# Nanobody variants against a Bacteroidales YopX domain protein

The target is a YopX protein domain-containing protein from Bacteroidales.

Target sequence: MRRIAAHYIFWRQLYRMHYVELSDDHRLHGVFPLDGEIAGTEFYDGMLVVVVEGFNETNKLNGLNELNIEGSGVTNDVAIGDVVQLYRVHNGSSHQLF

Starting nanobody, numbered sequentially rather than by an antibody scheme: QVQLQESGGGLVQAGGSLRLSCAASGSISDDGDMGWYRQAPGKQRELVAHSVNDRMTFYADSVKGRFTISRDNAKNTVYLQMNSLKPEDTAVYYCNAVYLISLFDLNSYWGQGTQVTVSS

Structure prediction before any mutation:
């Protein structure tokens, strides 16, 4: 079980100061508010975007700037229990983190 | 661009107080999020306190009731009032400012850090 925090999480909507909880096999358990000291939580400044496994960033300019993630619906089909990838958006660029 | 300068760190006895300041060069709007983070030797950087839109604040459990974040937008400055200090609070404290101009246009800035040392 892994908890990854950031200034923003985007999964279906924008969450401020939350963490993503992933199983060891990278399945989404949920997005939860940072409400205290959480053992084993990693913090990344910027935004983490929750996408389905196999999201193809090859055809996109460093992933997400040229996709309107909100308008693209790319996170809308991501459900609890799905295998996911996390993309970090930071200072004008994006890259797959996990 | 934005540059952040921390000050107010130092050596203090357990039970004492310090006030950290973070002055920003450049224009910081009221809708930017600002916070304080700390890193002790050999540990990962951790959240201390974070202010969202001057209305919502988030505190690590280890500092709740002892630390208070505040902001003076006229001076482009964020503060951390630290009371009832413990040796466990010893760390380098970093100021952070985050601007989300649009969903994909995020800028995050960090200061150089200020050392806080709490002796028993």
């Amino acid at each position: 079980m892994r908890r990854i925090a950031a200034h923003y999480i985007f999964w279906r909507q924008l969450y401020r100061m939350h963490y993503v909880e992933l199983s060891d096999d990278h399945r989404l358990h949920g997005v939860f508010p940072l409400d205290g000291e959480i053992a084993g939580t990693e913090f990344y400044d910027g935004m983490l975007v929750v996408v389905v496994e196999g999201f193809n960033e090859t055809n996109k300019l460093n992933g997400l700037n040229e996709l309107n993630i909100e308008g693209s619906g790319v996170t809308n089909d991501v459900a609890i229990g799905d295998v996911v990838q996390l993309y970090r958006v930071h200072n004008g660029s994006s890259h797959q983190l996990f | 661009q934005v540059q952040l300068q921390e000050s107010g760190g130092g050596l203090v006895q357990a039970g004492g107080s310090l006030r950290l300041s973070c002055a920003a060069s450049g224009s910081i709007s009221d809708d930017g999020d600002m916070g304080w983070y700390r890193q002790a030797p050999g540990k990962q950087r951790e959240l201390v306190a974070h202010s969202v839109n001057d209305r919502m604040t988030f505190y690590a459990d280890s500092v709740k009731g002892r630390f208070t974040i505040s902001r003076d937008n006229a001076k482009n400055t964020v503060y951390l009032q630290m009371n009832s200090l413990k040796p466990e609070d010893t760390a380098v404290y970093y100021c952070n400012a985050v601007y989300l101009i649009s969903l994909f246009d995020l800028n995050s800035y960090w200061g150089q850090g200020t050392q806080v040392t709490v002796s028993s």

Every structure and binding effect described here is predicted by computation, not measured.

## 1. F58L/Y59S/F104S

Predicted binding is essentially unchanged by F58L/Y59S/F104S, and the starting design remains the incumbent, the best design so far. In CDR2, Phe58 rests on the target's Met17, whereas leucine lies against Leu34 and Gly36. Position 59 only grazes the target's Gly36 as either residue. In CDR3, serine gives up the contacts of Phe104 with the target's Leu64, Asn68 and Ile69 and merely brushes Leu67.

Elsewhere, the binder's Leu47 shifts from the target's Met17 to Phe43, and its Asp61 leaves Gly36. The binder's His50 gains a hydrogen bond to the target's His7, which may help offset the lost packing.

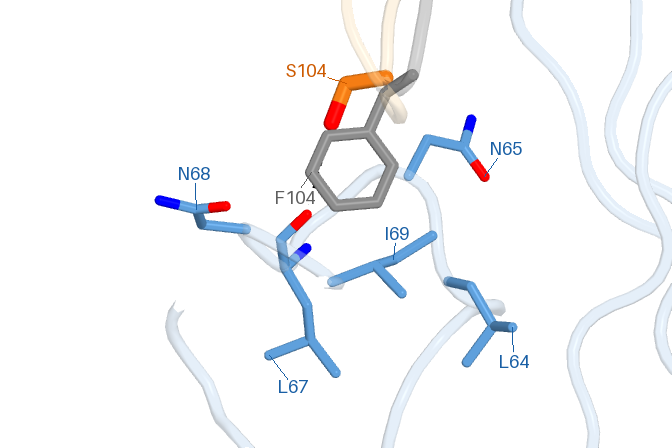
F104S beside target Leu64, Leu67, Asn68 and Ile69, with the old side chain gray, the new one orange and target residues blue. Throughout, dashed lines are the polar contacts of just the one model drawn; some don't hold up in repeat predictions, and the text doesn't count them.

## 2. F58L

On its own, F58L ranks about level with the incumbent and is not kept. Leucine preserves the contact with the target's Met17 and also reaches Leu34 and Asp35, while the binder's Asp33 loses its hydrogen bond to the target's Tyr8. An aliphatic side chain apparently serves here as well as an aromatic ring.

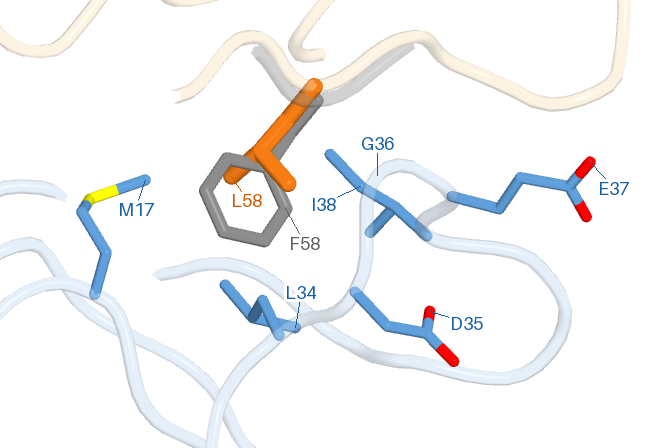
F58L near target Met17, Leu34 and Asp35, with the old binder laid onto the new pose.

## 3. D33Q/L100Y/F104Y

Predicted affinity falls with D33Q/L100Y/F104Y, and the variant has no reliable docked model. In the incumbent, Asp33 of CDR1 forms a salt bridge with the target's Arg16 and a hydrogen bond with Tyr8, which Leu100 of CDR3 also touches. Glutamine removes the charge, and the tyrosines add bulk at 100 and a hydroxyl at 104. The loss cannot be assigned to any one change.

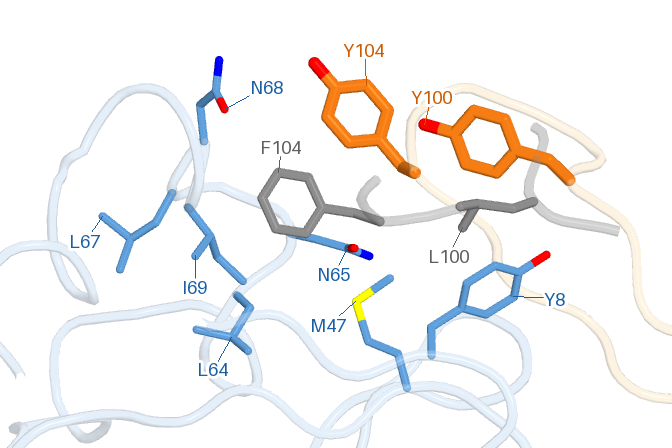
F104Y and L100Y laid onto the earlier design's pose, near target Tyr8, Met47, Leu64 and Ile69.

## 4. N53M

The modelled interaction gets weaker with N53M, and the binder's placement becomes uncertain. Asn53 of CDR2 makes only marginal contact with the target's Arg16, so the contacts do not explain the result. A polar amide may simply suit the surroundings of an arginine better than methionine does.

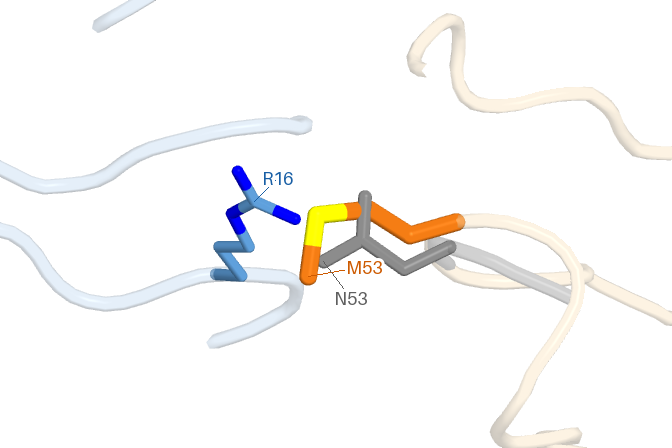
N53M laid onto the earlier design's pose, beside target Arg16.

## 5. L106Q

L106Q gives a predicted loss, with no dependable pose. Leu106 of CDR3 sits against the target's Tyr8, Gly46 and Met47, and its backbone hydrogen-bonds to that of Asn91. Glutamine could in principle keep the backbone bond, so the likelier cost is a polar amide in a largely nonpolar site.

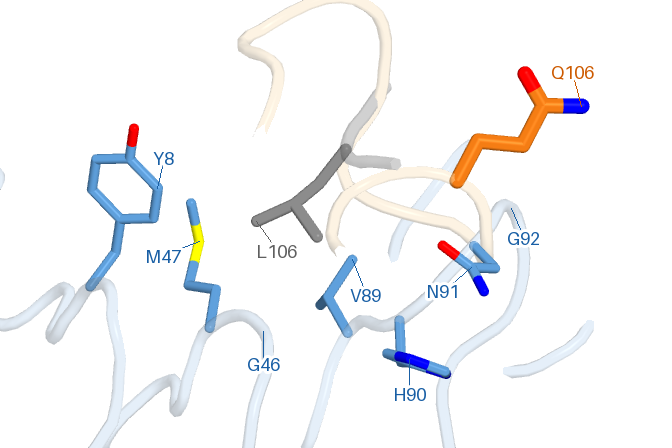
L106Q laid onto the earlier design's pose, among target Tyr8, Gly46, Met47 and Asn91.

## 6. N96S

Predicted binding is reduced by N96S, and the complex is not modelled with confidence. Asn96, at the base of CDR3, hydrogen-bonds to the target's His7. Serine is also polar but is shorter, and probably cannot span the same distance.

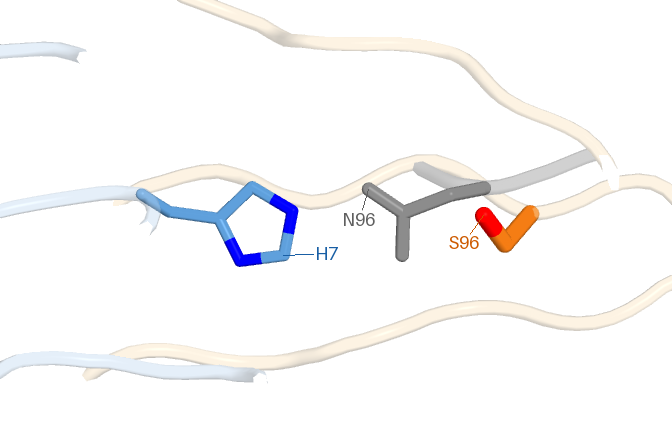
N96S next to target His7.

## 7. D33F/Y59F/F104I

The variant D33F/Y59F/F104I ranks worse and yields no trustworthy pose. Phenylalanine at 33 can form neither the salt bridge to the target's Arg16 nor the hydrogen bond to Tyr8. Tyr59 loses its hydroxyl at the edge of the interface, and isoleucine replaces the ring lying on the target's Leu64 and Ile69. Since the first variant tolerates substitutions at both 59 and 104, Asp33 is the main suspect, although it is not isolated here.

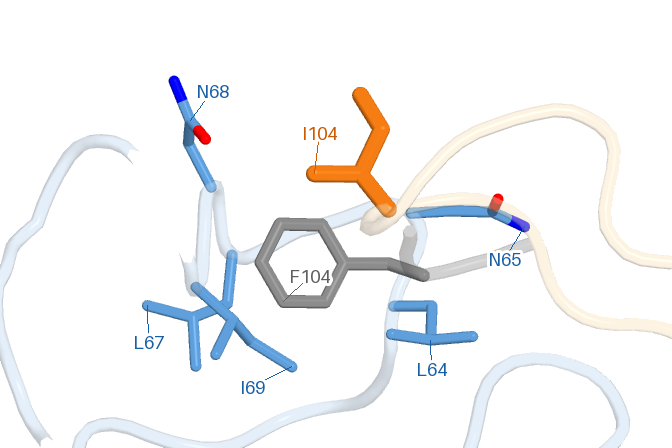
F104I beside target Leu64, Leu67, Asn68 and Ile69.

## 8. N107W

Predicted affinity rises with N107W, and this variant becomes the incumbent. Asn107 of CDR3 scarcely reaches the target's Asn91, whereas tryptophan lies against both Asn91 and Gly92. Glycine leaves the backbone exposed, and the flat indole plausibly covers loop surface that the small amide leaves unused.

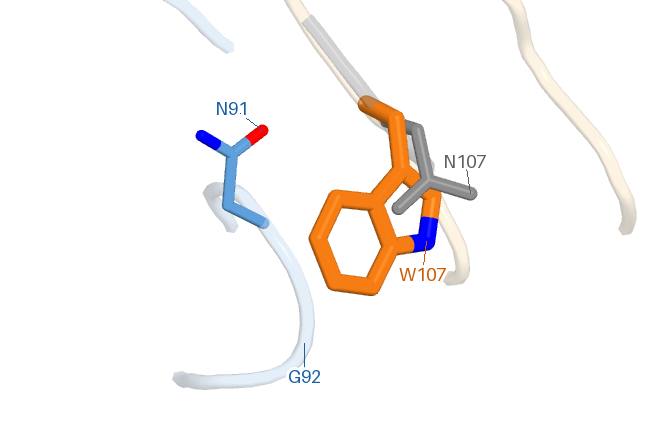
N107W with target Asn91 and Gly92.

## 9. D33R

D33R produces a large predicted loss against the new incumbent, and no reliable pose remains. The change removes the aspartate that pairs with the target's Arg16 and Tyr8 and puts a long, positive side chain in its place. Repulsion from Arg16 is a likely contributor. The earlier neutral replacements, although accompanied by other changes, also fit a need for the negative charge.

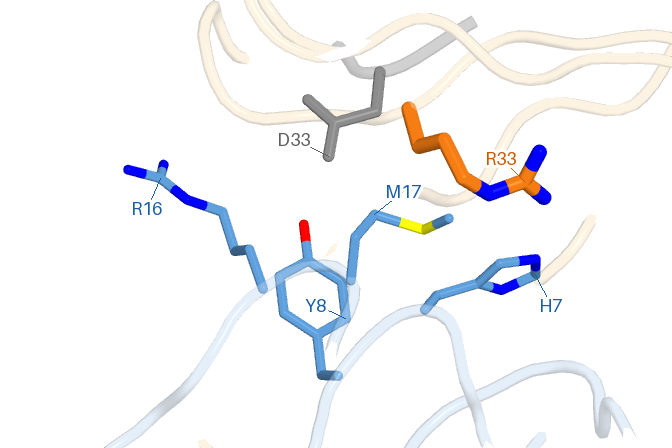
D33R near target His7, Tyr8, Arg16 and Met17.

## 10. D33Q/L103N

With D33Q/L103N, the modelled interaction gets much weaker and the docking is uncertain. Glutamine again removes the charge facing the target's Arg16. Asparagine places a polar group where Leu103 of CDR3 rests on the target's Phe10. Either change could account for the result.

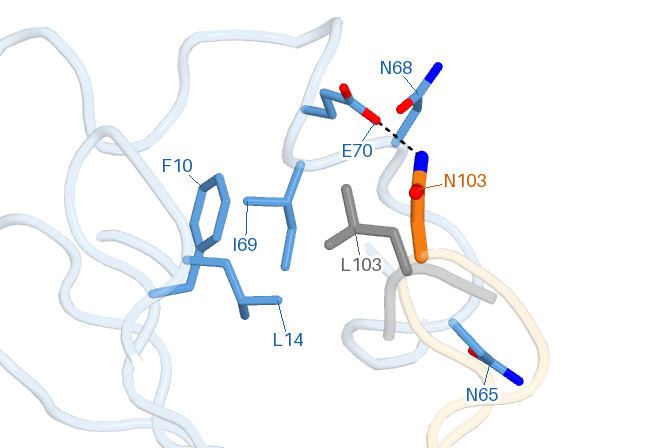
L103N near target Phe10, Leu14 and Ile69.

## 11. S108R

Predicted affinity falls sharply with S108R, which cannot be placed confidently on the target. Ser108 of CDR3 hydrogen-bonds to the target's Asp45 and, through its backbone, to Asn91. Arginine might be expected to pair with Asp45, but the result suggests that a close fit and hydrogen-bond geometry matter more here than complementary charge.

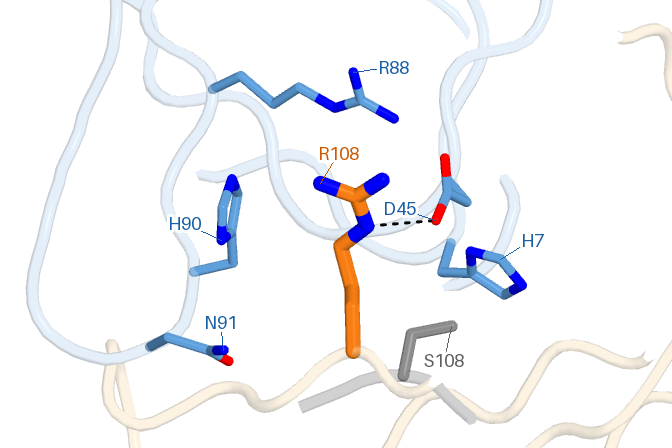
S108R among target Asp45, Arg88, His90 and Asn91.

## 12. V98T/L103E

V98T/L103E ranks far worse, without a credible pose. Val98 of CDR3 contacts the target's His7, and threonine keeps its shape while exchanging a methyl for a hydroxyl. Glutamate brings a charge to the spot where Leu103 meets the target's Phe10. Both changes make a nonpolar contact polar, a plausible cause of the loss, but their effects cannot be separated.

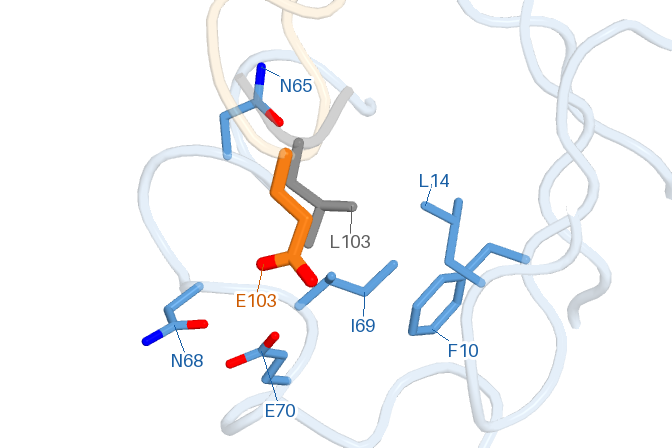
L103E near target Phe10, Leu14 and Glu70.

## 13. S108D

Predicted binding is greatly reduced by S108D, and the pose is again unreliable. A carboxylate replaces the hydroxyl that bonds to the target's Asp45, probably setting like charges against each other. Because arginine also fares badly, the position appears to favor a small, neutral hydrogen-bond donor.

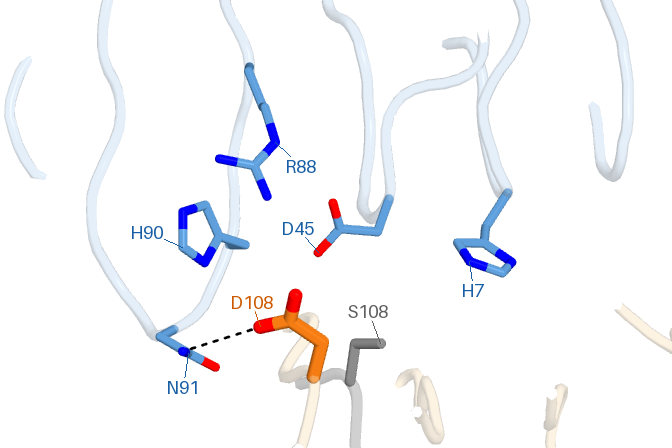
S108D among target Asp45, Arg88, His90 and Asn91.

## 14. F58L/L106V

F58L/L106V gives a predicted gain, and both changes are carried forward. At 58, contact moves from the target's Met17 and Leu34 to Leu34 and Gly36. Val106 keeps the contacts with the target's Tyr8 and Gly46 and the backbone bond to Asn91, and it touches Met47, which Leu106 does not in the outgoing incumbent. The binder's Ser108 settles against the target's Asp45, while its Asp33 loses the hydrogen bond to Tyr8.

F58L alone makes little difference in the starting design, which points toward L106V, although valine is never tested by itself. Its β-branched side chain may favor the extended backbone that pairs with the target.

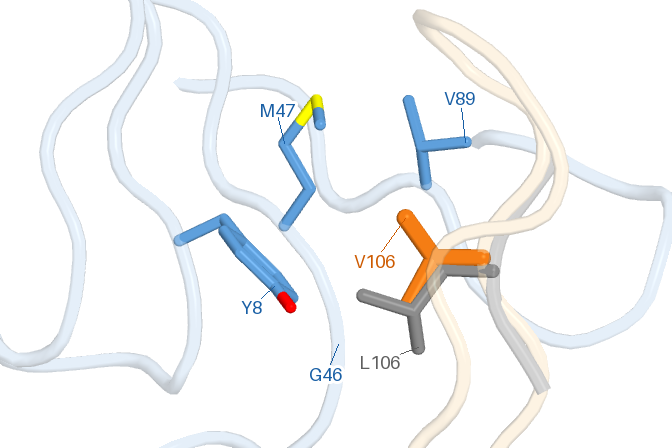
L106V among target Tyr8, Gly46, Met47 and Val89.

## 15. F104Y

Predicted affinity stays about the same with F104Y, and the incumbent stands. Phe104 by now lies on the target's Phe10, Met47, Val49 and Leu64. Tyrosine trades Leu64 for Ile69 and Glu70 and hydrogen-bonds to the Ile69 backbone. The new bond may only repay the cost of taking the hydroxyl out of water. This tolerance also suggests that the loss in variant 3 stems from its other changes.

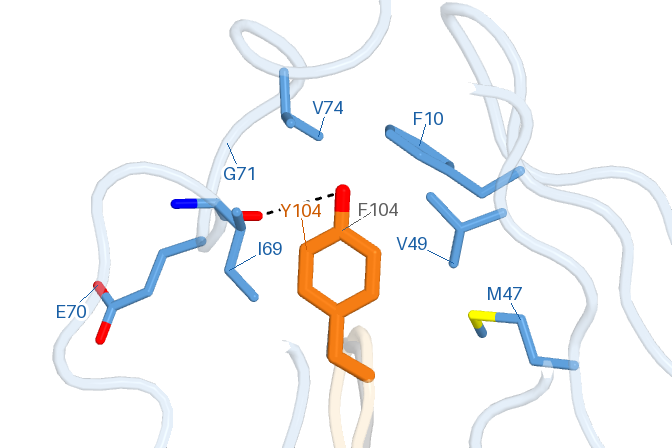
F104Y near target Phe10, Met47, Val49, Ile69 and Glu70.

## 16. V52D/L58N/S108H

The modelled interaction gets far weaker with V52D/L58N/S108H, leaving no dependable pose. In CDR2, Val52 contacts the target's Arg16, and Leu58 contacts Leu34 and Gly36. Both become polar, and any attraction between Asp52 and Arg16 is not enough to rescue the variant. Histidine puts a ring where Ser108 fits against the target's Asp45. That agrees with the other results at 108, but all three changes may contribute.

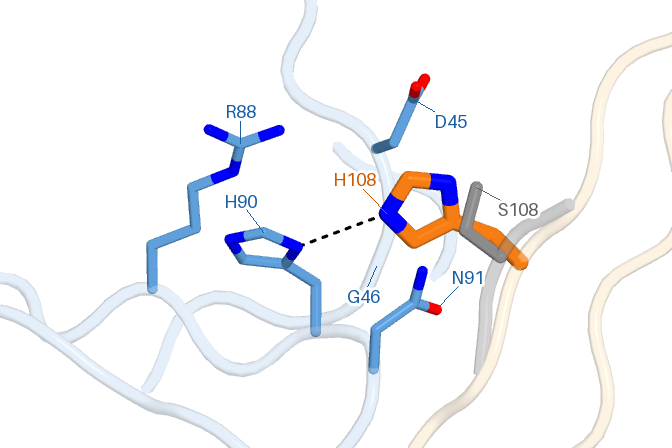
S108H near target Asp45, Gly46, His90 and Asn91.

## 17. V52F/M56R/Y99L

Predicted binding is improved by V52F/M56R/Y99L, which becomes the incumbent. Phe52 keeps valine's contact with the target's Arg16 and extends to Met17, and an aromatic ring suits both guanidinium and thioether neighbors. Met56 of CDR2 only skims the target's Met17, while Arg56 sits near Arg16, a like-charge pairing that does not explain a gain. Position 99 in CDR3 has no consistent target contact before or after.

The binder's Leu47 and Leu58 also regain the target's Met17, and its Glu46 takes over from Leu47 against Ile38. Fuller packing around Met17 is a reasonable explanation, but no single change can be credited.

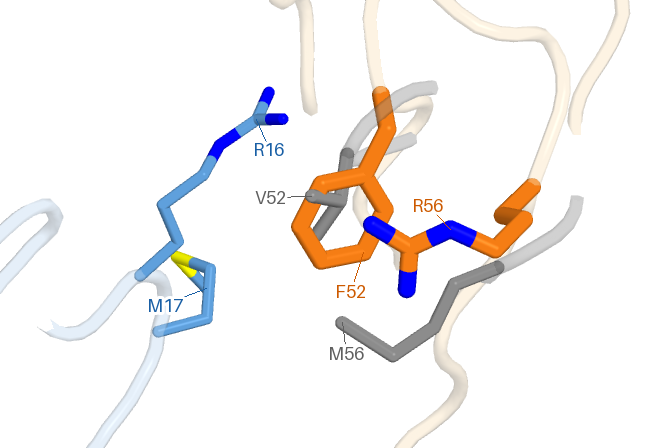
V52F and M56R with target Arg16 and Met17.

## 18. V98Y/L100I/V106L

A large predicted loss follows V98Y/L100I/V106L, and the binder has no well-defined placement. Tyrosine is much larger than the Val98 that contacts the target's His7, and isoleucine moves the branch point of Leu100 beside Tyr8. Leucine returns at 106, where valine fits among the target's Tyr8, Gly46, Met47 and Val89. Earlier incumbents accommodate Leu106, so crowding at 98 is a likelier cause, though unproven.

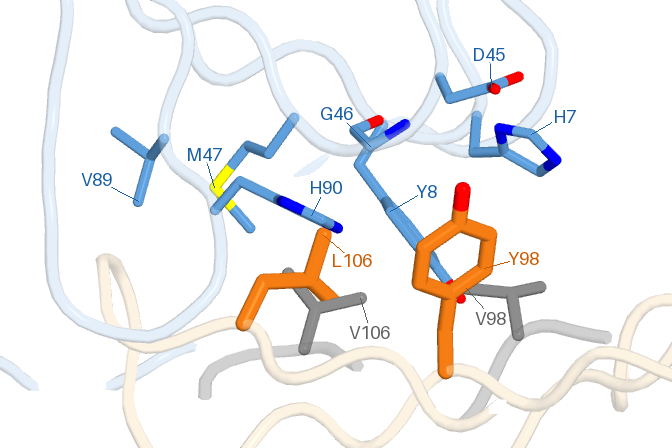
V106L and V98Y near target His7, Tyr8, Met47 and Val89.

## Final design

The best design overall is variant 17, which carries V52F/M56R/F58L/Y99L/L106V/N107W. It ranks far better than the starting design, and its interface is predicted with confidence.

Final sequence: QVQLQESGGGLVQAGGSLRLSCAASGSISDDGDMGWYRQAPGKQRELVAHSFNDRRTLYADSVKGRFTISRDNAKNTVYLQMNSLKPEDTAVYYCNAVLLISLFDVWSYWGQGTQVTVSS

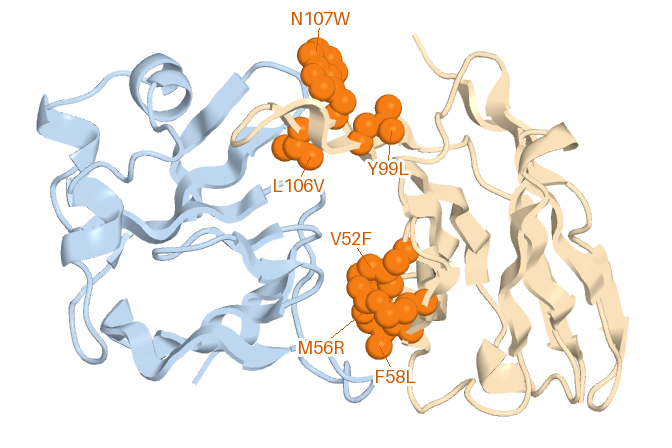
The final complex, with the target pale blue, the binder pale orange and side chains that differ from the start as orange spheres.

## What the predictions favor

In CDR3, the predictions favor a compact nonpolar residue at 106, bonded through its backbone to the target's Asn91, and tryptophan at 107 over Asn91 and Gly92. A small, neutral serine at 108 suits the target's Asp45. Asn96 and Val98 meet the target's His7, while Leu100 and Leu103 cover Tyr8 and Phe10, although only position 96 is tested alone. Position 104 is more permissive and takes either phenylalanine or tyrosine.

Around the target's Arg16, the favored binder residues are a negative Asp33 and a polar Asn53, which hydrogen-bonds to it in the final model. Phe52 and Leu58 supply nonpolar cover for the neighboring Met17. The framework also contributes: the binder's Tyr37 and Trp110, never varied, hydrogen-bond to the target's His7 and Asp45, respectively.

The predictions argue against removing or reversing the charge at 33, putting methionine at 53, shortening Asn96, and placing bulk or charge at 108. They also disfavor a polar side chain at 106 and, less certainly, polar residues at 103 or a large ring at 98.